The binder covers a largely helical surface of the TnpV protein from Negativicutes, together with an adjoining loop rich in glycine and proline. It is a nanobody that reaches this surface with both its CDR loops and its framework. All structures and binding effects here are computed predictions, not measurements.

Target sequence: MNSKTNIDVETKYFGGMASIRRQYLKEVKPELWKELVESGEAAAYLERFEEEYSEKFSRMENRMLEKEGILGHPAPGMDWYTWMTRCTQIHEQVREILSAEIQS

Starting nanobody: QVKLQQSGGGLVQPGGSLRLSCAASESISSSYRVGWYRQAPGNQRELVATINSDGYIYYADSVKGRFTISRDNAKNTVYLQMNNLEPGDTAVYYCNLFLRSFVSGFSNYWGQGTQVTVSS

Backbone model:
Amino acid sequence: MNSKTNIDVETKYFGGMASIRRQYLKEVKPELWKELVESGEAAAYLERFEEEYSEKFSRMENRMLEKEGILGHPAPGMDWYTWMTRCTQIHEQVREILSAEIQS
Amino acid sequence: QVKLQQSGGGLVQPGGSLRLSCAASESISSSYRVGWYRQAPGNQRELVATINSDGYIYYADSVKGRFTISRDNAKNTVYLQMNNLEPGDTAVYYCNLFLRSFVSGFSNYWGQGTQVTVSS
């Protein structure tokens, strides 16, 4: 077995969400992680995971911003500081939701 | 850690034009939002124009049709072309780079400010 196969999946950067998922599996579901590594599927799993959750993050954030009429611009009568603050709050809410989902 | 270096301001007569530049020390291609703000003496800072991550552009009503925001990701630079300048456009102009990251959250970076003076 060459070092690329094992070292890559344990330390390679697949993205921020995949990193959280990998750590969760290693700590909370070690038998599943071991199975993914031993079957050679861990890299593909993490790559797919990052791609799917990155898309979900964008969709969820945009949907929430659209509901408030602030996607890409302030709502009518909204000053820029309020707009920036609200976008930040929505971003943080989506991060919290997805972080919990990634670690379950 | 991102530094924003502004240039291109100055003194101009009403009806004139200026182009402001804001060069970032790192790639801006993944930025969530880039924008220009301004602050005149005695006033609060106000939004001028922004480019969203999906390319949507917003202008404040006071500058629509006169100002154009753009960016060149290859040069890590944001621009503000200001045409038909009026005395009311006199202000310090600030560029802003808003980054977001799932892991580290968000960060706002501000340029040092560029004076634009439209004298009668």

Numbering is sequential along each chain rather than following an antibody scheme. Every substitution is in the binder and is compared with the parent sequence, the best design up to that step.

The predicted effect of R33Y, in CDR1, is about neutral. The arginine lies against target W83, whereas the tyrosine meets target L71 and G72 and hydrogen-bonds to the G72 backbone. The pose shifts, and binder D54 gains hydrogen bonds to target S58 and N62 while binder L47 and T50 leave W83. These changes may offset one another, and the parent sequence stays.

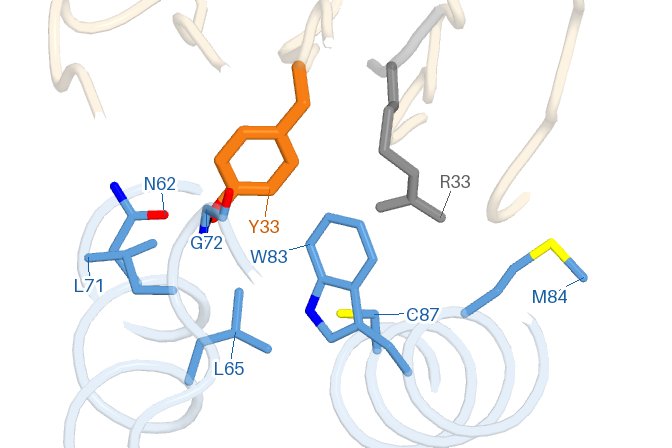
R33Y near target L71, G72 and W83, with the old side chain gray, the new one orange and target residues blue. Only one of the repeated predictions is pictured each time, with dashes for its possible hydrogen bonds; some don't hold up in repeat predictions, and the text doesn't count them.

With Y56L and Y58L, both in CDR2, the binder is expected to bind less tightly. The tyrosines cover the target loop from G72 to P74, where flat rings may fit better than branched leucines. No reliable pose emerges to test this, and the pair is dropped.

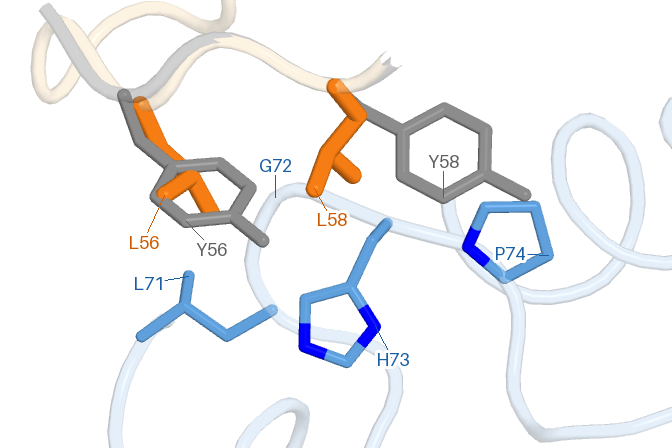
Y56L and Y58L laid onto the parent's pose, beside target G72, H73 and P74.

For R33V, Y58A and S104G, the modelled result is a loss relative to the parent sequence. The binding mode is uncertain, but the smaller side chains plausibly give up contact with target W83 at position 33 and with target H73 and P74 at position 58. Binder S104 only grazes the target to begin with.

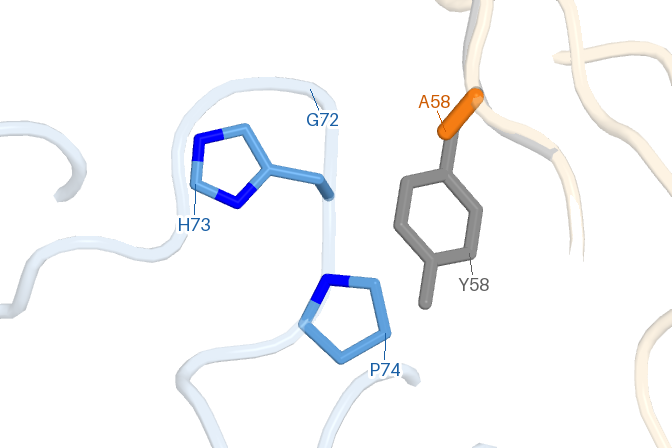
Y58A laid onto the parent's pose, near target H73 and P74.

The predicted change in binding for N96F and F102L, in CDR3, is a decrease. Binder N96 hardly reaches target M84, but F102 sits in a mostly hydrophobic pocket lined by target M17, I20, F57, R95, L98, S99 and I102. Leucine may fill it less well, although the variant cannot be placed with confidence and either substitution could be responsible.

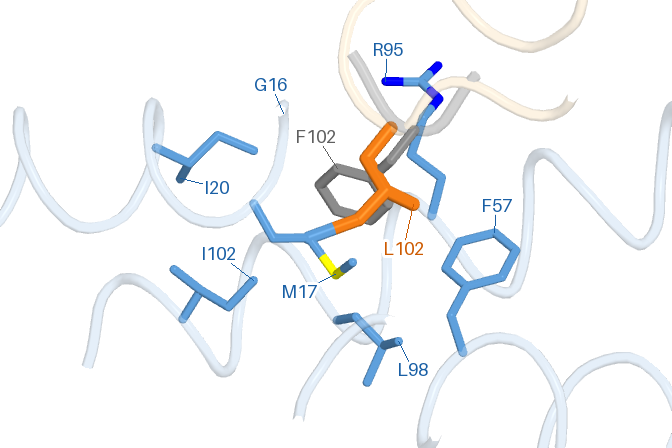
F102L with target M17, I20, F57 and L98.

The computed effect of S101Q with F102Y is detrimental. Binder S101 makes only marginal contact with target H91 and R95, while the tyrosine would bring a hydroxyl into the same nonpolar pocket. Burying it could be costly, but there is no dependable pose to confirm this.

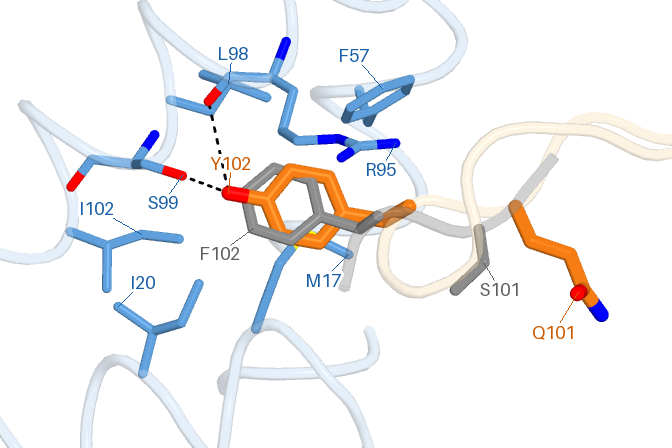
S101Q and F102Y near target M17, F57 and R95.

With N52D, in CDR2, the binder is expected to bind more tightly. The asparagine brushes target L71 and G72, and the similarly sized, negatively charged aspartate brushes only G72, so the contacts do not explain the gain. N52D enters the parent sequence.

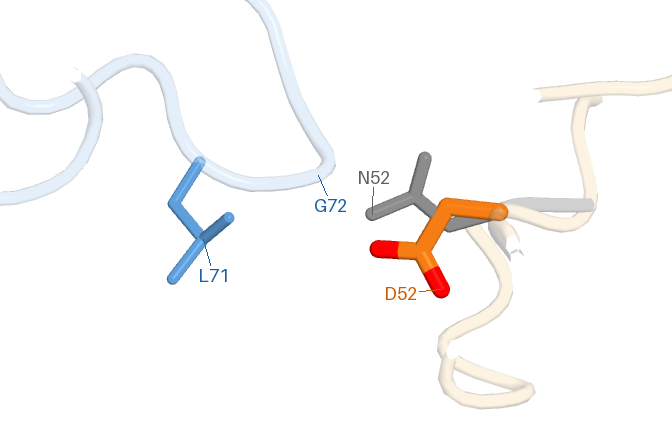
N52D beside target L71 and G72.

For Y32F and N96D, the modelled result is a gain over the parent sequence, and both are carried forward. In CDR1, Y32 only skims target E61, L65 and C87, whereas F32 settles against target L71, a suitable partner for a ring without a hydroxyl. Position 96 trades a faint contact with target M84 for one with W80. The pose shifts, so that binder R33 hydrogen-bonds to the target G72 backbone and binder F98 meets W80, while framework R45 leaves it. Neither substitution can be credited alone.

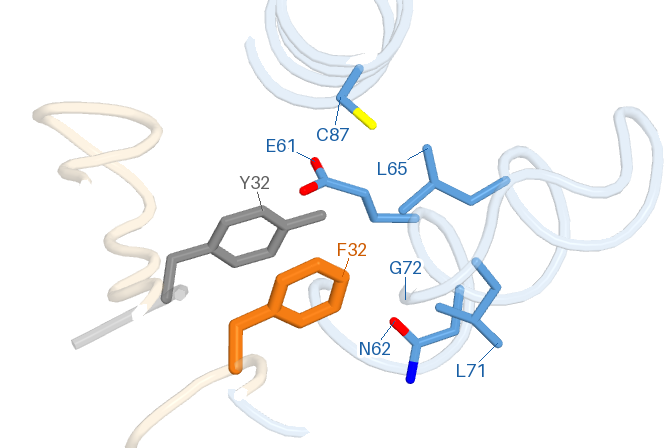
Y32F among target E61, L65, L71 and C87.

The predicted change for F102R and F106Q is a large decrease in binding. Binder F102 occupies the pocket, and F106, also in CDR3, rests on target M84 and C87. Charged and polar replacements probably suit these nonpolar surfaces poorly, and no credible pose results.

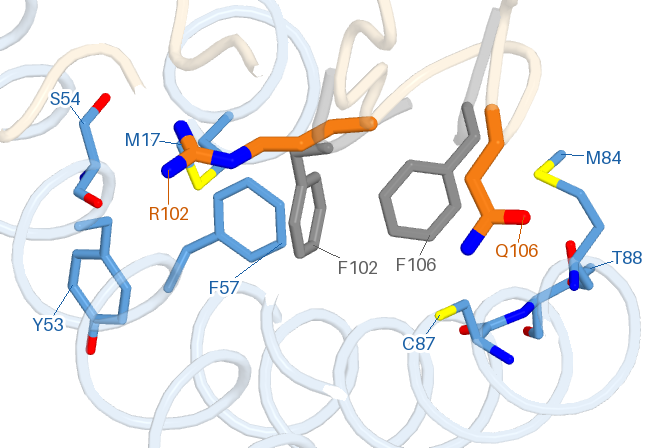
F102R and F106Q laid onto the parent's pose, near target M17, F57, M84 and C87.

The computed effect of R100Q with F106V is strongly detrimental. In CDR3, R100 lies against target F57, forms a salt bridge with E61 and hydrogen-bonds to N62. Glutamine cannot supply the charge, and valine has less reach than phenylalanine. Either could matter, as the variant's placement is unresolved.

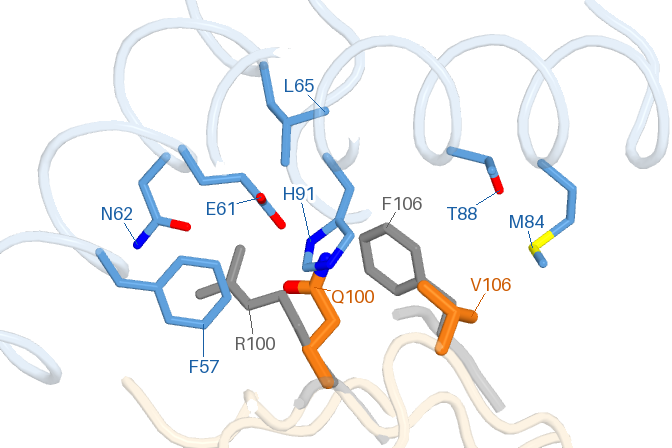
R100Q and F106V laid onto the parent's pose, near target E61, N62 and M84.

With Y58W and F102Y, the binder is expected to bind far less tightly, and its pose is uncertain. Tryptophan adds bulk where binder Y58 meets target H73, and tyrosine again adds a hydroxyl at the pocket. The repeated loss casts suspicion on F102Y without isolating it.

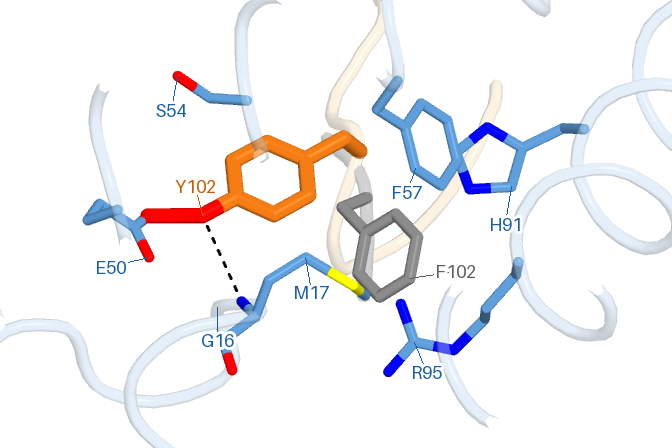
F102Y with target M17, F57 and H91.

For R33H and F102I, the modelled result is a loss relative to the parent sequence. The histidine contacts target W83 and gives up the arginine's hydrogen bond to G72. The isoleucine keeps the backbone hydrogen bond to target H91 and touches M17, S54 and F57, but loses I20, R95, L98 and I102. This suggests that the pocket needs the ring's shape as well as its hydrophobicity.

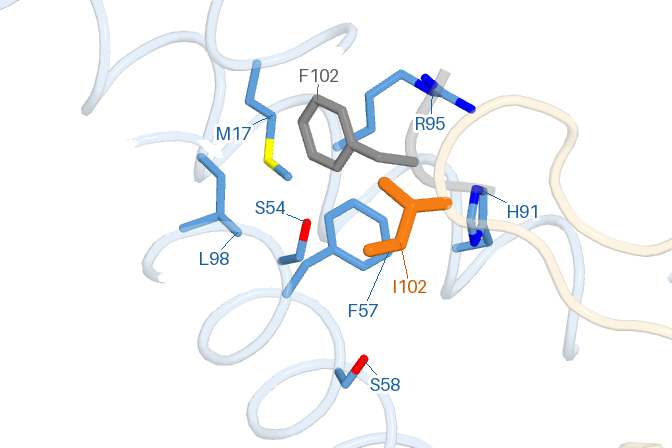
F102I with target M17, S54, F57 and H91.

The predicted change for N108D, in CDR3, is a large decrease in binding. The asparagine rests against target W80, and the variant has no trustworthy pose. Since the substitution stands alone, the loss belongs to it, though the contacts leave the cause open and it may depend on the neighbouring binder residues.

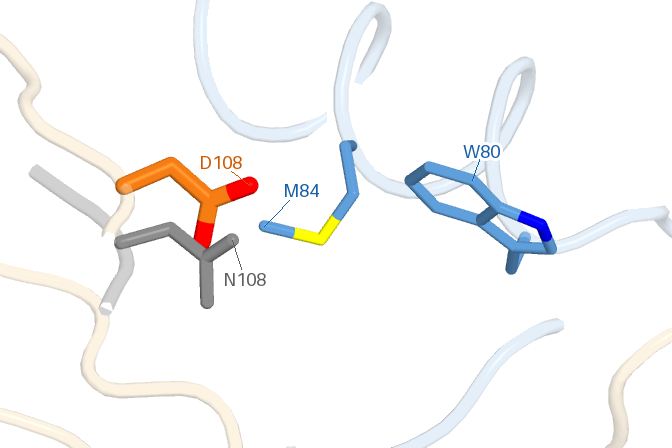
N108D near target W80 and M84.

The computed effect of R33Y with F106M is strongly detrimental. In this parent the tyrosine turns to target W83, forfeiting the hydrogen bond to G72, and the methionine contacts target H91 instead of M84 and C87. Binder F102 also loses its backbone hydrogen bond to H91. Together these losses seem to outweigh the new packing.

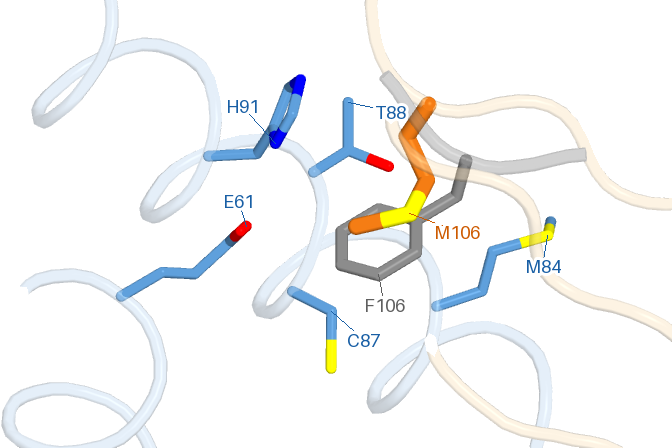
F106M among target M84, C87 and H91.

With T50Q, F102Y and N108Y, the binder is expected to bind much less tightly. T50, in CDR2, scarcely reaches target G72, while F102 fills the pocket and N108 adjoins target W80. All the replacements are larger, so crowding is possible, but no convincing pose is available to show it.

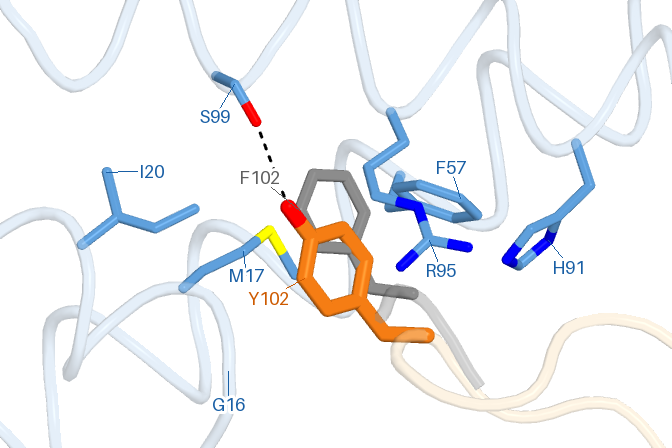
F102Y near target M17, I20, F57 and R95.

For R33S and F106Y, the modelled result is a large gain over the parent sequence, and both are kept. Serine preserves the packing and hydrogen bond at target G72 with a much smaller side chain. The tyrosine lies against target C87 and H91 and hydrogen-bonds to E61, so this hydroxyl has a polar partner. Binder F32 also gains contact with G72, and framework Y37 and L47 with target P74. The pair appears to seat the binder more closely, although their separate contributions are unknown.

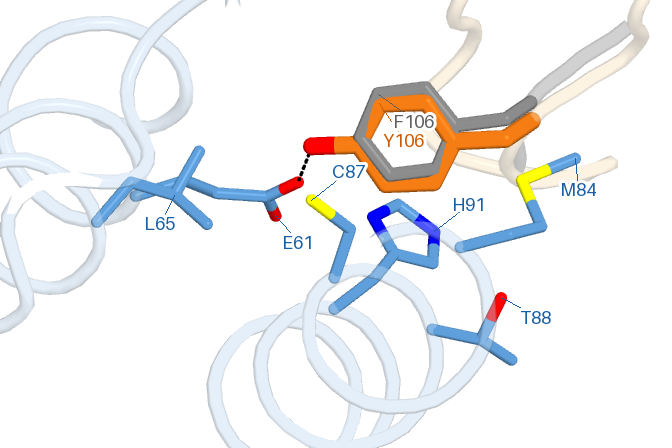
F106Y with target E61, C87 and H91.

The predicted change for D52N, D96E and Y106R is a large decrease in binding. The first reverses an earlier gain, the second lengthens an aspartate that now hydrogen-bonds to target W80, and the third removes the ring from target C87 and H91. Arginine could in principle pair with target E61, but no reliable pose supports that.

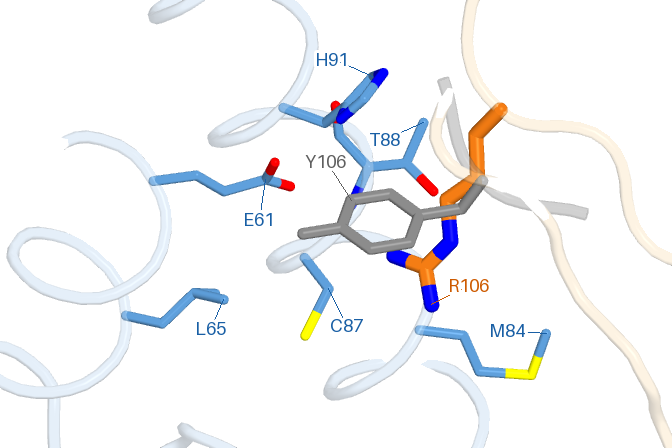
Y106R near target E61, C87 and H91.

The computed effect of F98V, S101D and N108D, all in CDR3, is favorable, and they are carried forward. Valine keeps the phenylalanine's contacts with target W83 and M84 but releases W80. D101 retains the backbone hydrogen bond to target H91, D108 still lies against W80, and binder S33 gains contact with W83. N108D is costly alone in an earlier parent, so its effect may depend on context, perhaps on the room left by valine, or the other substitutions may outweigh it.

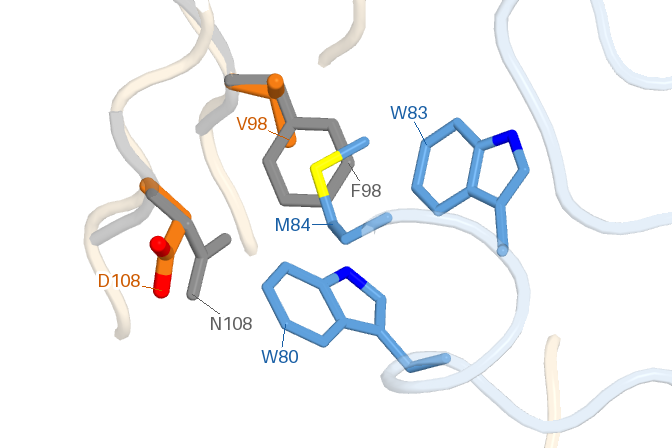
F98V and N108D beside target W80, W83 and M84.

This variant is the best design overall, with a confidently modelled interface and predicted binding far better than at the start. It carries Y32F, R33S, N52D, N96D, F98V, S101D, F106Y and N108D.

Final nanobody: QVKLQQSGGGLVQPGGSLRLSCAASESISSSFSVGWYRQAPGNQRELVATIDSDGYIYYADSVKGRFTISRDNAKNTVYLQMNNLEPGDTAVYYCDLVLRDFVSGYSDYWGQGTQVTVSS

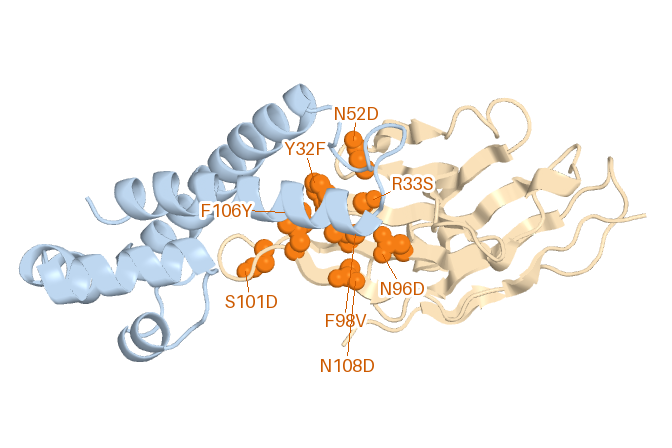
The final complex, with the target pale blue, the binder pale orange and side chains that differ from the start as orange spheres.

The predictions favor phenylalanine at binder position 102, in the pocket around target M17, I20, F57 and L98. They favor arginine at 100 and tyrosine at 106, both engaging target E61, with the tyrosine ring covering C87 and H91. Along the target loop from L71 to P74, the preferred set is phenylalanine at 32, a small hydrogen-bonding residue at 33, aspartate at 52 and tyrosine at 58. Target W80 is held by framework Y37 and W110 with aspartates at 96 and 108, while valine at 98 suffices against W83 and M84.

The same predictions argue against replacing binder F102 or Y58, removing the charge at 100, placing a nonaromatic residue at 106, or introducing N108D by itself. Most of these preferences come from combined substitutions, so they are firmer as a set than at any single position.